# Mutating a nanobody against YoeB

The target was the bacterial putative mRNA interferase YoeB.

Target sequence: MMIETDKESEEYTFEYTKKYASDIVLHKKSGQKKLLDKIASFLEELSQHPITGTGQVEPLKGYSERNVYSRRIDKKHRLIYEVFEDKKRVALLSAYGHYDE

Starting nanobody (VHH), numbered sequentially along the chain: QVQLVESGGGSVQAGGSLRLSCAASGQTFNIQSVGWFRQAPGKEREGVAALLVVDGRTYYADSVKGRFTVSLDNAKNTVYLQMNSLKPEDTALYYCAAGRSPRARYIRPSDFDYWGQGTQVTVSA

Predicted starting complex, target first:
Amino acid sequence: MMIETDKESEEYTFEYTKKYASDIVLHKKSGQKKLLDKIASFLEELSQHPITGTGQVEPLKGYSERNVYSRRIDKKHRLIYEVFEDKKRVALLSAYGHYDE
Amino acid sequence: QVQLVESGGGSVQAGGSLRLSCAASGQTFNIQSVGWFRQAPGKEREGVAALLVVDGRTYYADSVKGRFTVSLDNAKNTVYLQMNSLKPEDTALYYCAAGRSPRARYIRPSDFDYWGQGTQVTVSA
């Protein structure tokens, strides 16, 4: 089975912004358990497949020269993140609200 | 930039309980996983329990399921390991760990970036 050799080479590392961290604190204070569970599931996917998976992954148009994406947490909230393929890194930018609506 | 300090280790008879504490300080806002590992003399370090910070989900080694509970007090930046029904086989040096990776389900050392110095747990028959 080929799986063992792919685990470590496919994992992305994460960088967390102050905005993202404060957004998570807000969700925790509001008791948003289902929302936090969905974010946790997104983070697992991002560690392996940052631009594919659940949550209607979309490139974010306001960042055309940067690889910034969104995933839909629910009607009100999106996870916004940037992917650095050359460094195998994901920067988590925000997890509260959405800009276009 | 993160320092982890364990406490609560000691000696106890089989069947007893202990609660380990791990106080985190420094630049902790980036921590996404916390966990406990242990190493007995002559053995490899093994994962015991882990917790994802974002939603609180937990993972346990099969050998401790139903007996150990990991928890996090965010207000105090402190991780706990409640160990019940202790067995002599649980004797080991216990390490607290914290990671910036949100991956904790396999309780792998490579997913954790910061480590404590360890606290000894000794369980006598």
């Amino acid at each position: 089975m080929m799986i063992e050799t792919d685990k470590e080479s496919e994992e992305y590392t994460f960088e967390y912004t102050k905005k993202y961290a404060s957004d998570i604190v807000l969700h925790k204070k509001s008791g948003q358990k289902k929302l936090l569970d969905k974010i946790a599931s997104f983070l697992e996917e991002l560690s392996q497949h940052p631009i594919t998976g659940t949550g209607q992954v979309e490139p974010l148009k306001g960042y055309s020269e940067r690889n910034v994406y969104s995933r839909r947490i629910d009607k009100k909230h999106r996870l916004i993140y940037e992917v650095f393929e050359d460094k195998k890194r994901v920067a988590l930018l925000s997890a509260y609200g959405h800009y276009d609506e | 930039q993160v320092q982890l300090v364990e406490s609560g280790g000691g000696s106890v008879q089989a069947g007893g309980s202990l609660r380990l504490s791990c106080a985190a300080s420094g630049q902790t806002f980036n921590i996404q996983s916390v966990g406990w590992f242990r190493q007995a003399p002559g053995k490899e370090r093994e994962g015991v329990a882990a917790l994802l910070v974002v939603d609180g989900r937990t993972y346990y080694a099969d050998s401790v399921k139903g007996r150990f509970t990991v928890s996090l007090d965010n207000a105090k930046n402190t991780v706990y390991l409640q160990m019940n029904s202790l067995k002599p086989e649980d004797t080991a040096l216990y390490y607290c760990a914290a990671g910036r990776s949100p991956r904790a389900r396999y309780i792998r050392p490579s997913d954790f970036d910061y480590w404590g110095q360890g606290t000894q747990v000794t369980v006598s028959a």

All structures and binding effects described here were predicted by computation, and none were measured.

## 1. F29W and P102W

The first candidate put tryptophans into the nanobody's CDR1 (F29W) and CDR3 (P102W), and it ranked worse than the starting design. Neither design could be placed on YoeB with confidence, so there were no dependable contacts to explain the difference. Tryptophan can bury a lot of surface, but only where there is room for its ring. The starting design remained the running best.

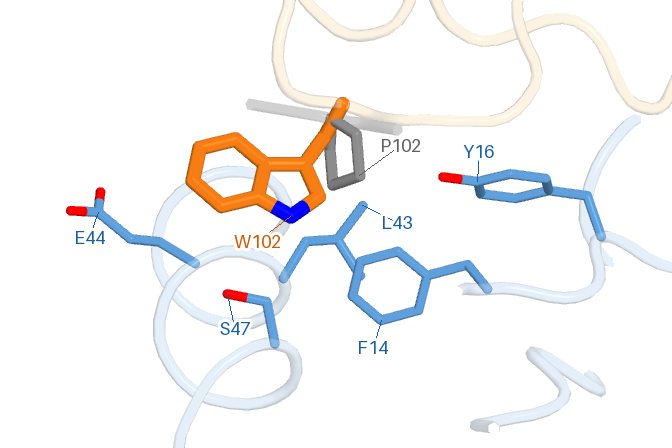
P102W is shown with target F14, Y16, L43, E44 and S47, with the old side chain in gray, the new one in orange and target residues in blue. Only one of the repeated predictions is pictured each time, with dashes for its possible hydrogen bonds; the text counts only contacts that most of the models share.

## 2. V53G and Y106I

With V53G in CDR2 and Y106I in CDR3, predicted affinity fell. One mutation removed a branched side chain and freed the backbone, while the other traded an aromatic ring for an aliphatic group. The binding mode stayed uncertain, and the loss could not be assigned to either one.

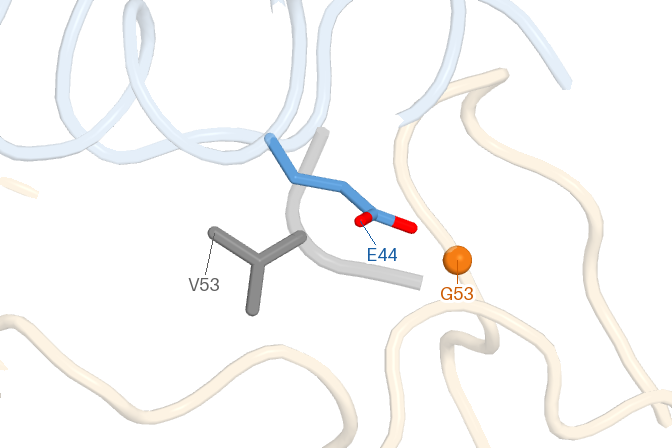
V53G is shown with target E44, with the old binder laid onto the new pose.

## 3. P102V

P102V, alone in CDR3, ranked worse than the running best. Valine is hydrophobic too, but lacks the ring with which proline restrains the backbone. A looser loop may have been the cost, although the model offered no reliable interface to check this against.

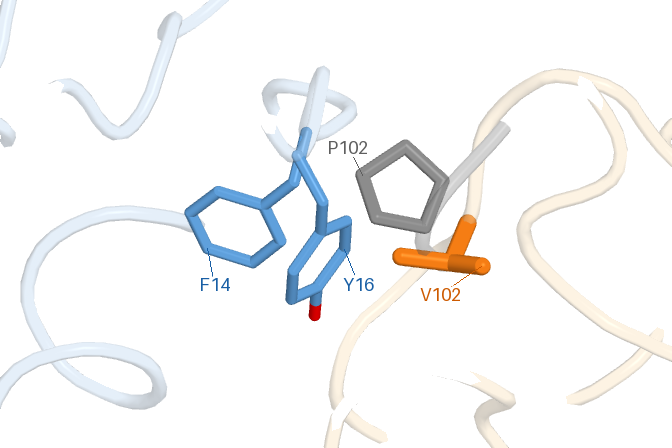
P102V appears beside target F14 and Y16, with the old binder superimposed on the new pose.

## 4. N30W and Q32V

Two CDR1 mutations, N30W and Q32V, gave a candidate that was expected to be a weaker binder. Both replaced polar amides with more hydrophobic side chains. The greasier loop did not settle the nanobody into a definite position, so the cause remained unclear.

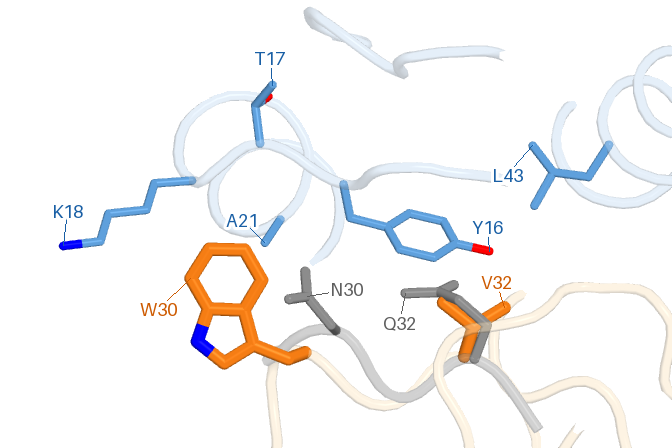
N30W and Q32V are drawn with target Y16, T17, K18, A21 and L43.

## 5. F29H and R105K

Pairing F29H in CDR1 with R105K in CDR3 decreased predicted affinity. Histidine kept a ring, though a smaller and more polar one, and lysine kept the positive charge with fewer hydrogen-bonding options. The complex was again too uncertain to show which difference mattered.

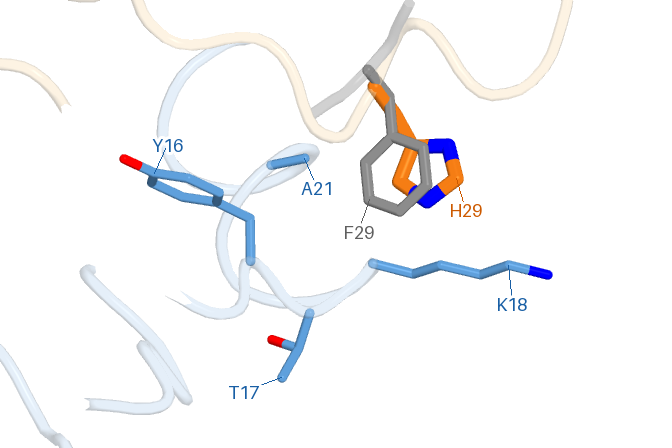
F29H is shown near target Y16, T17, K18 and A21.

## 6. Y106R

The single CDR3 mutation Y106R ranked worse than the starting design. It exchanged a neutral aromatic side chain for a long, positively charged one. Arginine can pair with acidic residues, but adding it here did not by itself produce a trustworthy binding mode.

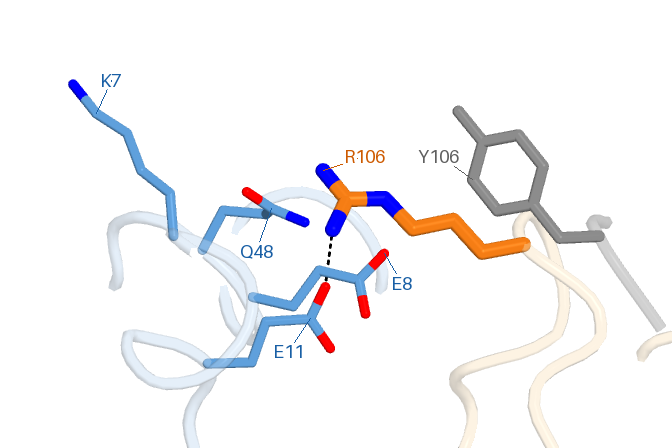
Y106R is drawn with target K7, E8, E11 and Q48.

## 7. F29Y and R100D

Predicted affinity fell when F29Y in CDR1 was combined with R100D in CDR3. The first added only a hydroxyl, whereas the second shortened a side chain and reversed its charge. R100D was chemically the bigger change, but with no separate test and no credible placement, neither could be singled out.

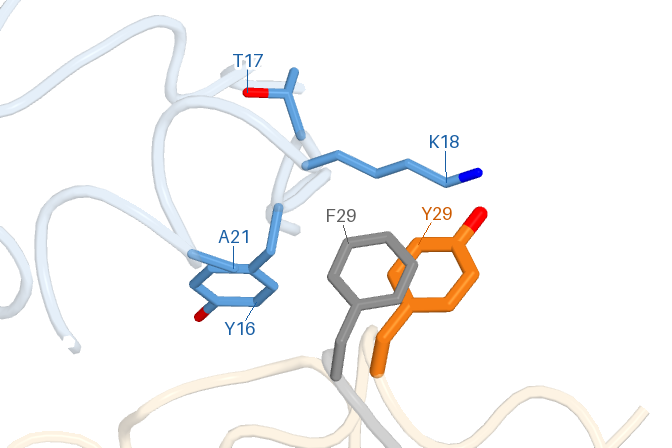
F29Y appears with target Y16, T17, K18 and A21.

## 8. D55N and Y106R

This candidate combined D55N in CDR2 with Y106R in CDR3, and predicted affinity rose sharply. For the first time, the nanobody took up a well-defined position on YoeB. Its N55 rested against target L36 and hydrogen-bonded to target D37, both in a helix, while its R106 made no consistent contact.

Y106R alone had ranked worse in candidate 6, so adding D55N made the difference, although whether it needed R106 alongside was not tested. A likely reason was charge: an aspartate at binder position 55 would have faced another aspartate, target D37. Asparagine is nearly the same size but neutral, and it can donate a hydrogen bond to that carboxylate. Both mutations were carried forward in the new running best.

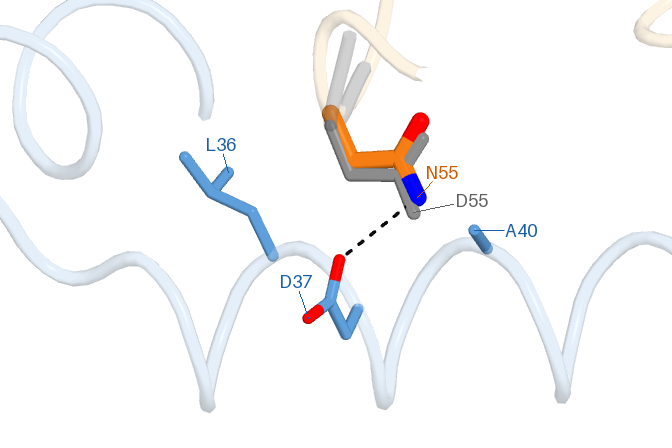
D55N is shown with target L36, D37 and A40.

## 9. F29R and R103P

Adding F29R in CDR1 and R103P in CDR3 gave a candidate that ranked far worse. In the running best, binder F29 lay against target K18, and binder R103 made both close contact and a salt bridge with target E11. The mutant no longer had a reliable placement.

Arginine at 29 would have brought a positive charge toward that lysine, while proline at 103 could not form the salt bridge and may have bent the loop. Either or both could have been responsible.

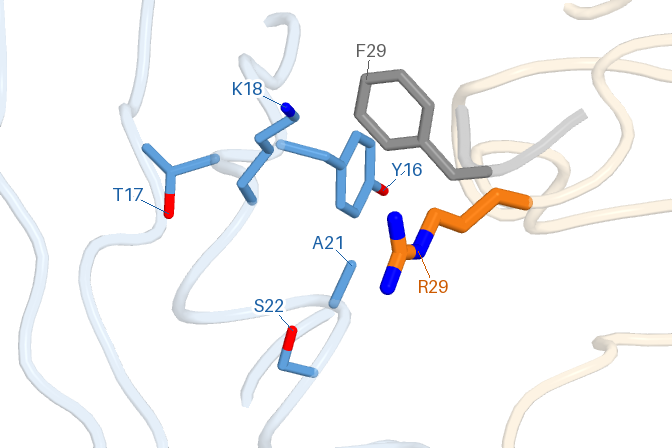
F29R is drawn among target Y16, T17, K18, A21 and S22.

## 10. L52E and V53T

The adjacent CDR2 mutations L52E and V53T caused a large decrease in predicted affinity. Beforehand, binder L52 just grazed target A40, and the backbone of binder V53 hydrogen-bonded to target K28. Afterward, the model could not settle on a binding mode.

Threonine resembles valine in shape and could in principle keep a backbone bond. Glutamate, however, put a charge beside a nonpolar alanine and made CDR2 more acidic again. That offered a plausible explanation, but the two mutations were never separated.

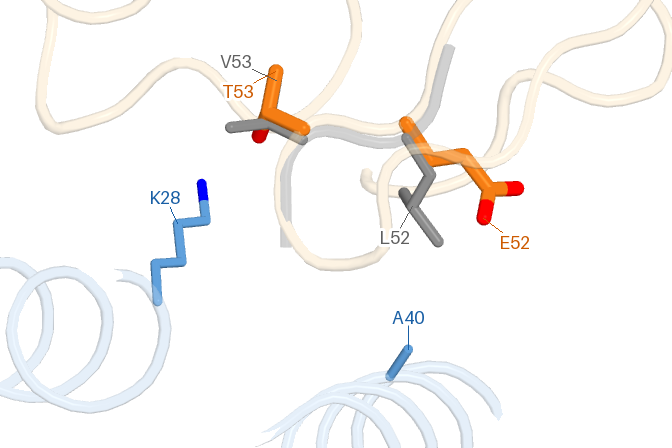
V53T and L52E are shown with target K28 and A40.

## 11. T28L

T28L in CDR1 left predicted affinity about the same. Neither threonine nor leucine kept up any contact with YoeB, so the extra hydrophobic surface apparently had nothing to cover. Elsewhere, binder D111 came close to the similarly charged target E11, and binder V54 lost its contact with target I39, with no clear net effect. The mutation was not kept.

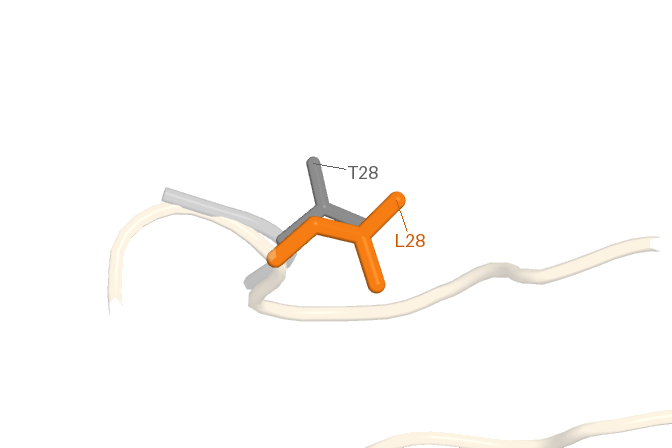
T28L is shown with no target residue close enough to be drawn.

## 12. L52T and N55Y

With L52T and N55Y in CDR2, the nanobody was expected to be a much weaker binder. Its position on the target became uncertain, where previously L52 had brushed target A40 and N55 had engaged target L36 and D37.

Tyrosine is much larger than asparagine and holds its polar group far from the backbone, so it probably could not reproduce the short hydrogen bond to D37. Shrinking L52 to a more polar residue may also have contributed.

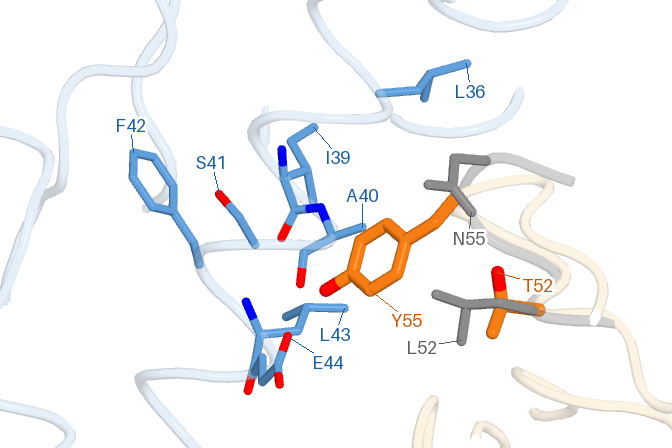
N55Y and L52T appear with target L36, I39, A40, S41, F42, L43 and E44, with the variant laid onto the earlier design's pose.

## 13. F29G and P102K

F29G in CDR1 together with P102K in CDR3 made predicted affinity fall steeply. In the running best, binder F29 leaned on target K18 and binder P102 nestled against target F14 and L43. No dependable complex emerged for the mutant.

Glycine removed the aromatic side chain entirely, while lysine brought charge and flexibility to a hydrophobic patch that a compact, rigid proline had covered. Both looked unfavorable, and their shares of the loss were unknown.

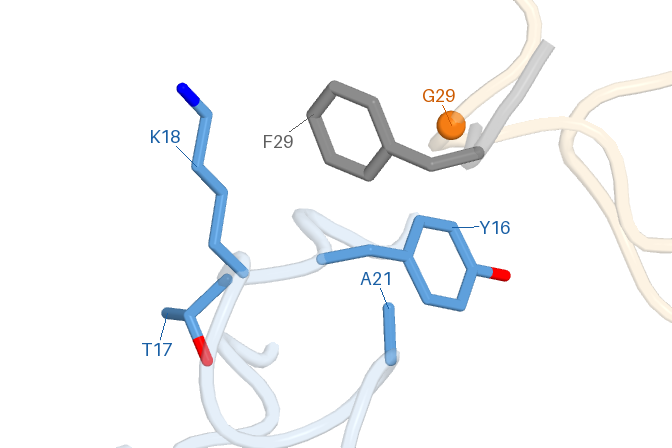
F29G is shown with target Y16, T17, K18 and A21, with the variant superimposed on the earlier design's pose.

## 14. D111K

The CDR3 charge reversal D111K ranked about level with the running best. Binder D111 had made no lasting contact, whereas K111 formed a salt bridge with target E11. Binder R103 also gained close contact and a salt bridge with target E44.

The added contacts did not explain the flat result. One possibility was that these ion pairs barely repaid the cost of shedding water and ordering long side chains, as often happens on protein surfaces. Candidate 8 remained the running best.

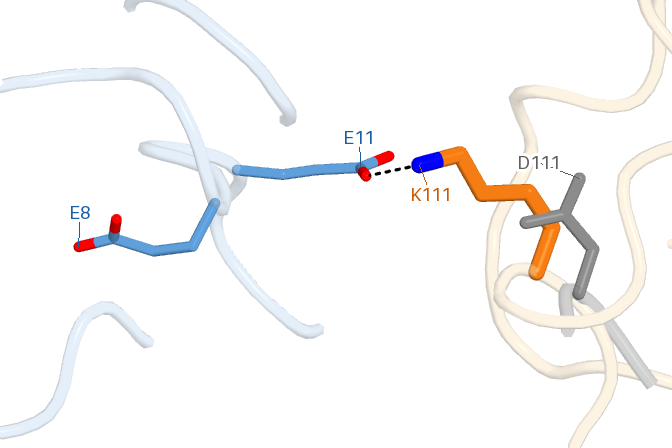
D111K is drawn with target E8 and E11.

## 15. F29D and V54P

The candidate carrying F29D in CDR1 and V54P in CDR2 ranked far worse. Binder F29 had lain against target K18, and binder V54 had sat in a hydrophobic patch formed by target I24, I39 and A40. After the mutations, the binding mode was no longer well defined.

Aspartate might seem a natural partner for lysine, but it cannot replace a ring's nonpolar surface. Proline, meanwhile, could have distorted CDR2 between V53 and N55, both of which hydrogen-bonded to the target. The pairing left it open which mattered more.

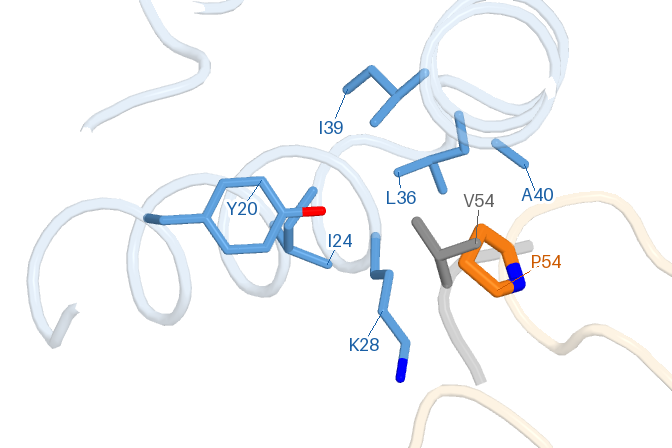
V54P is shown among target Y20, I24, K28, L36, I39 and A40.

## 16. Q32G

Q32G, alone in CDR1, produced a large increase in predicted affinity. The glutamine had pressed against target Y16, which the glycine only skimmed. In CDR3, binder R100 gained a contact with target F14, and binder D111 moved near the negative charge of target E11.

The glutamine may have been acting as a spacer. Removing it, or giving the backbone glycine's extra freedom, plausibly let the neighboring loops fit better against the target strand bearing F14 and Y16. A side chain that touches the target is not necessarily helping. Q32G was carried forward with D55N and Y106R as the running best.

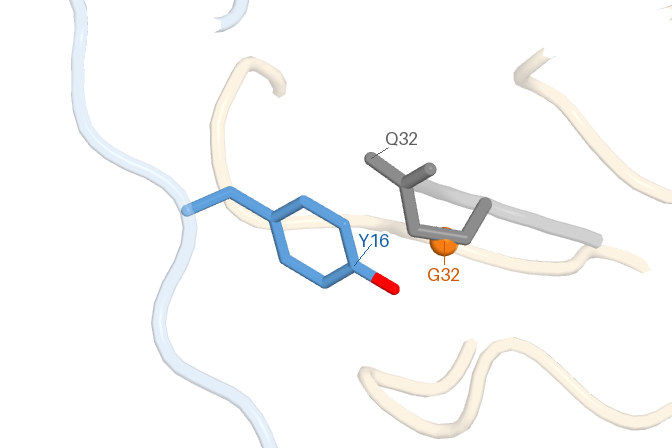
Q32G appears beside target Y16.

## 17. D111H

With D111H in CDR3, predicted affinity was essentially unchanged. Binder D111 had been near target E11, one acid facing another, and histidine replaced that arrangement with a glancing contact. The repulsion was presumably mild, which agreed with the indifferent result for lysine in candidate 14. D111H was not adopted.

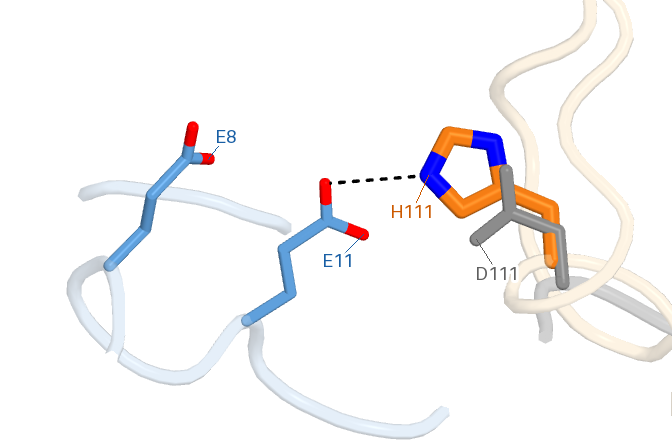
D111H is shown with target E8 and E11.

## The final design

The overall best was candidate 16, which carried Q32G, D55N and Y106R. It ranked far better than the starting design and had a confidently predicted interface.

Final sequence: QVQLVESGGGSVQAGGSLRLSCAASGQTFNIGSVGWFRQAPGKEREGVAALLVVNGRTYYADSVKGRFTVSLDNAKNTVYLQMNSLKPEDTALYYCAAGRSPRARRIRPSDFDYWGQGTQVTVSA

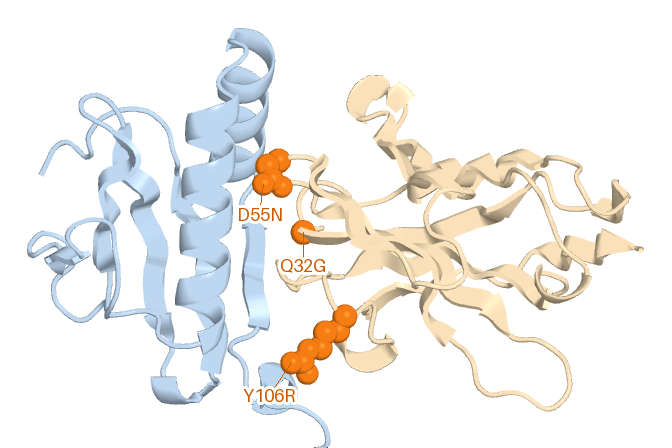
The whole final complex is shown with the target in pale blue, the binder in pale orange and the side chains that differ from the start as orange spheres.

## What YoeB wants from a binder

Against the target's helices, the predictions favored an uncharged, closely fitting stretch at binder positions 52 to 55. A small neutral amide at 55 met target L36 and D37, a compact hydrophobic residue at 54 covered target I39 and A40, and the backbone of 53 bonded to target K28.

Along the target's strand, they favored glycine at binder position 32, with the surrounding contacts preserved. Binder F29 lay across target Y16, T17 and K18, and binder N30 and R100 both hydrogen-bonded to Y16. Binder R100 and P102 shared target F14, with the proline also reaching target L43. Every candidate that replaced F29 or P102 ranked worse, though F29 was never changed alone.

Toward the target's acidic N-terminal region, the favored design presented arginines: binder R103 paired with target E8 and E11, R106 with target D6, and R108 with target E8. Extra positive charge was not automatically useful, since Y106R alone ranked worse and D111K made no clear difference.

The predictions argued against an acid at binder position 55 and saw little to gain from the changes at 28 or 111. More tentatively, because the mutations came in pairs, they disfavored polar residues at 52, a bulky ring at 55, charges at 29 or 102, and prolines at 54 or 103.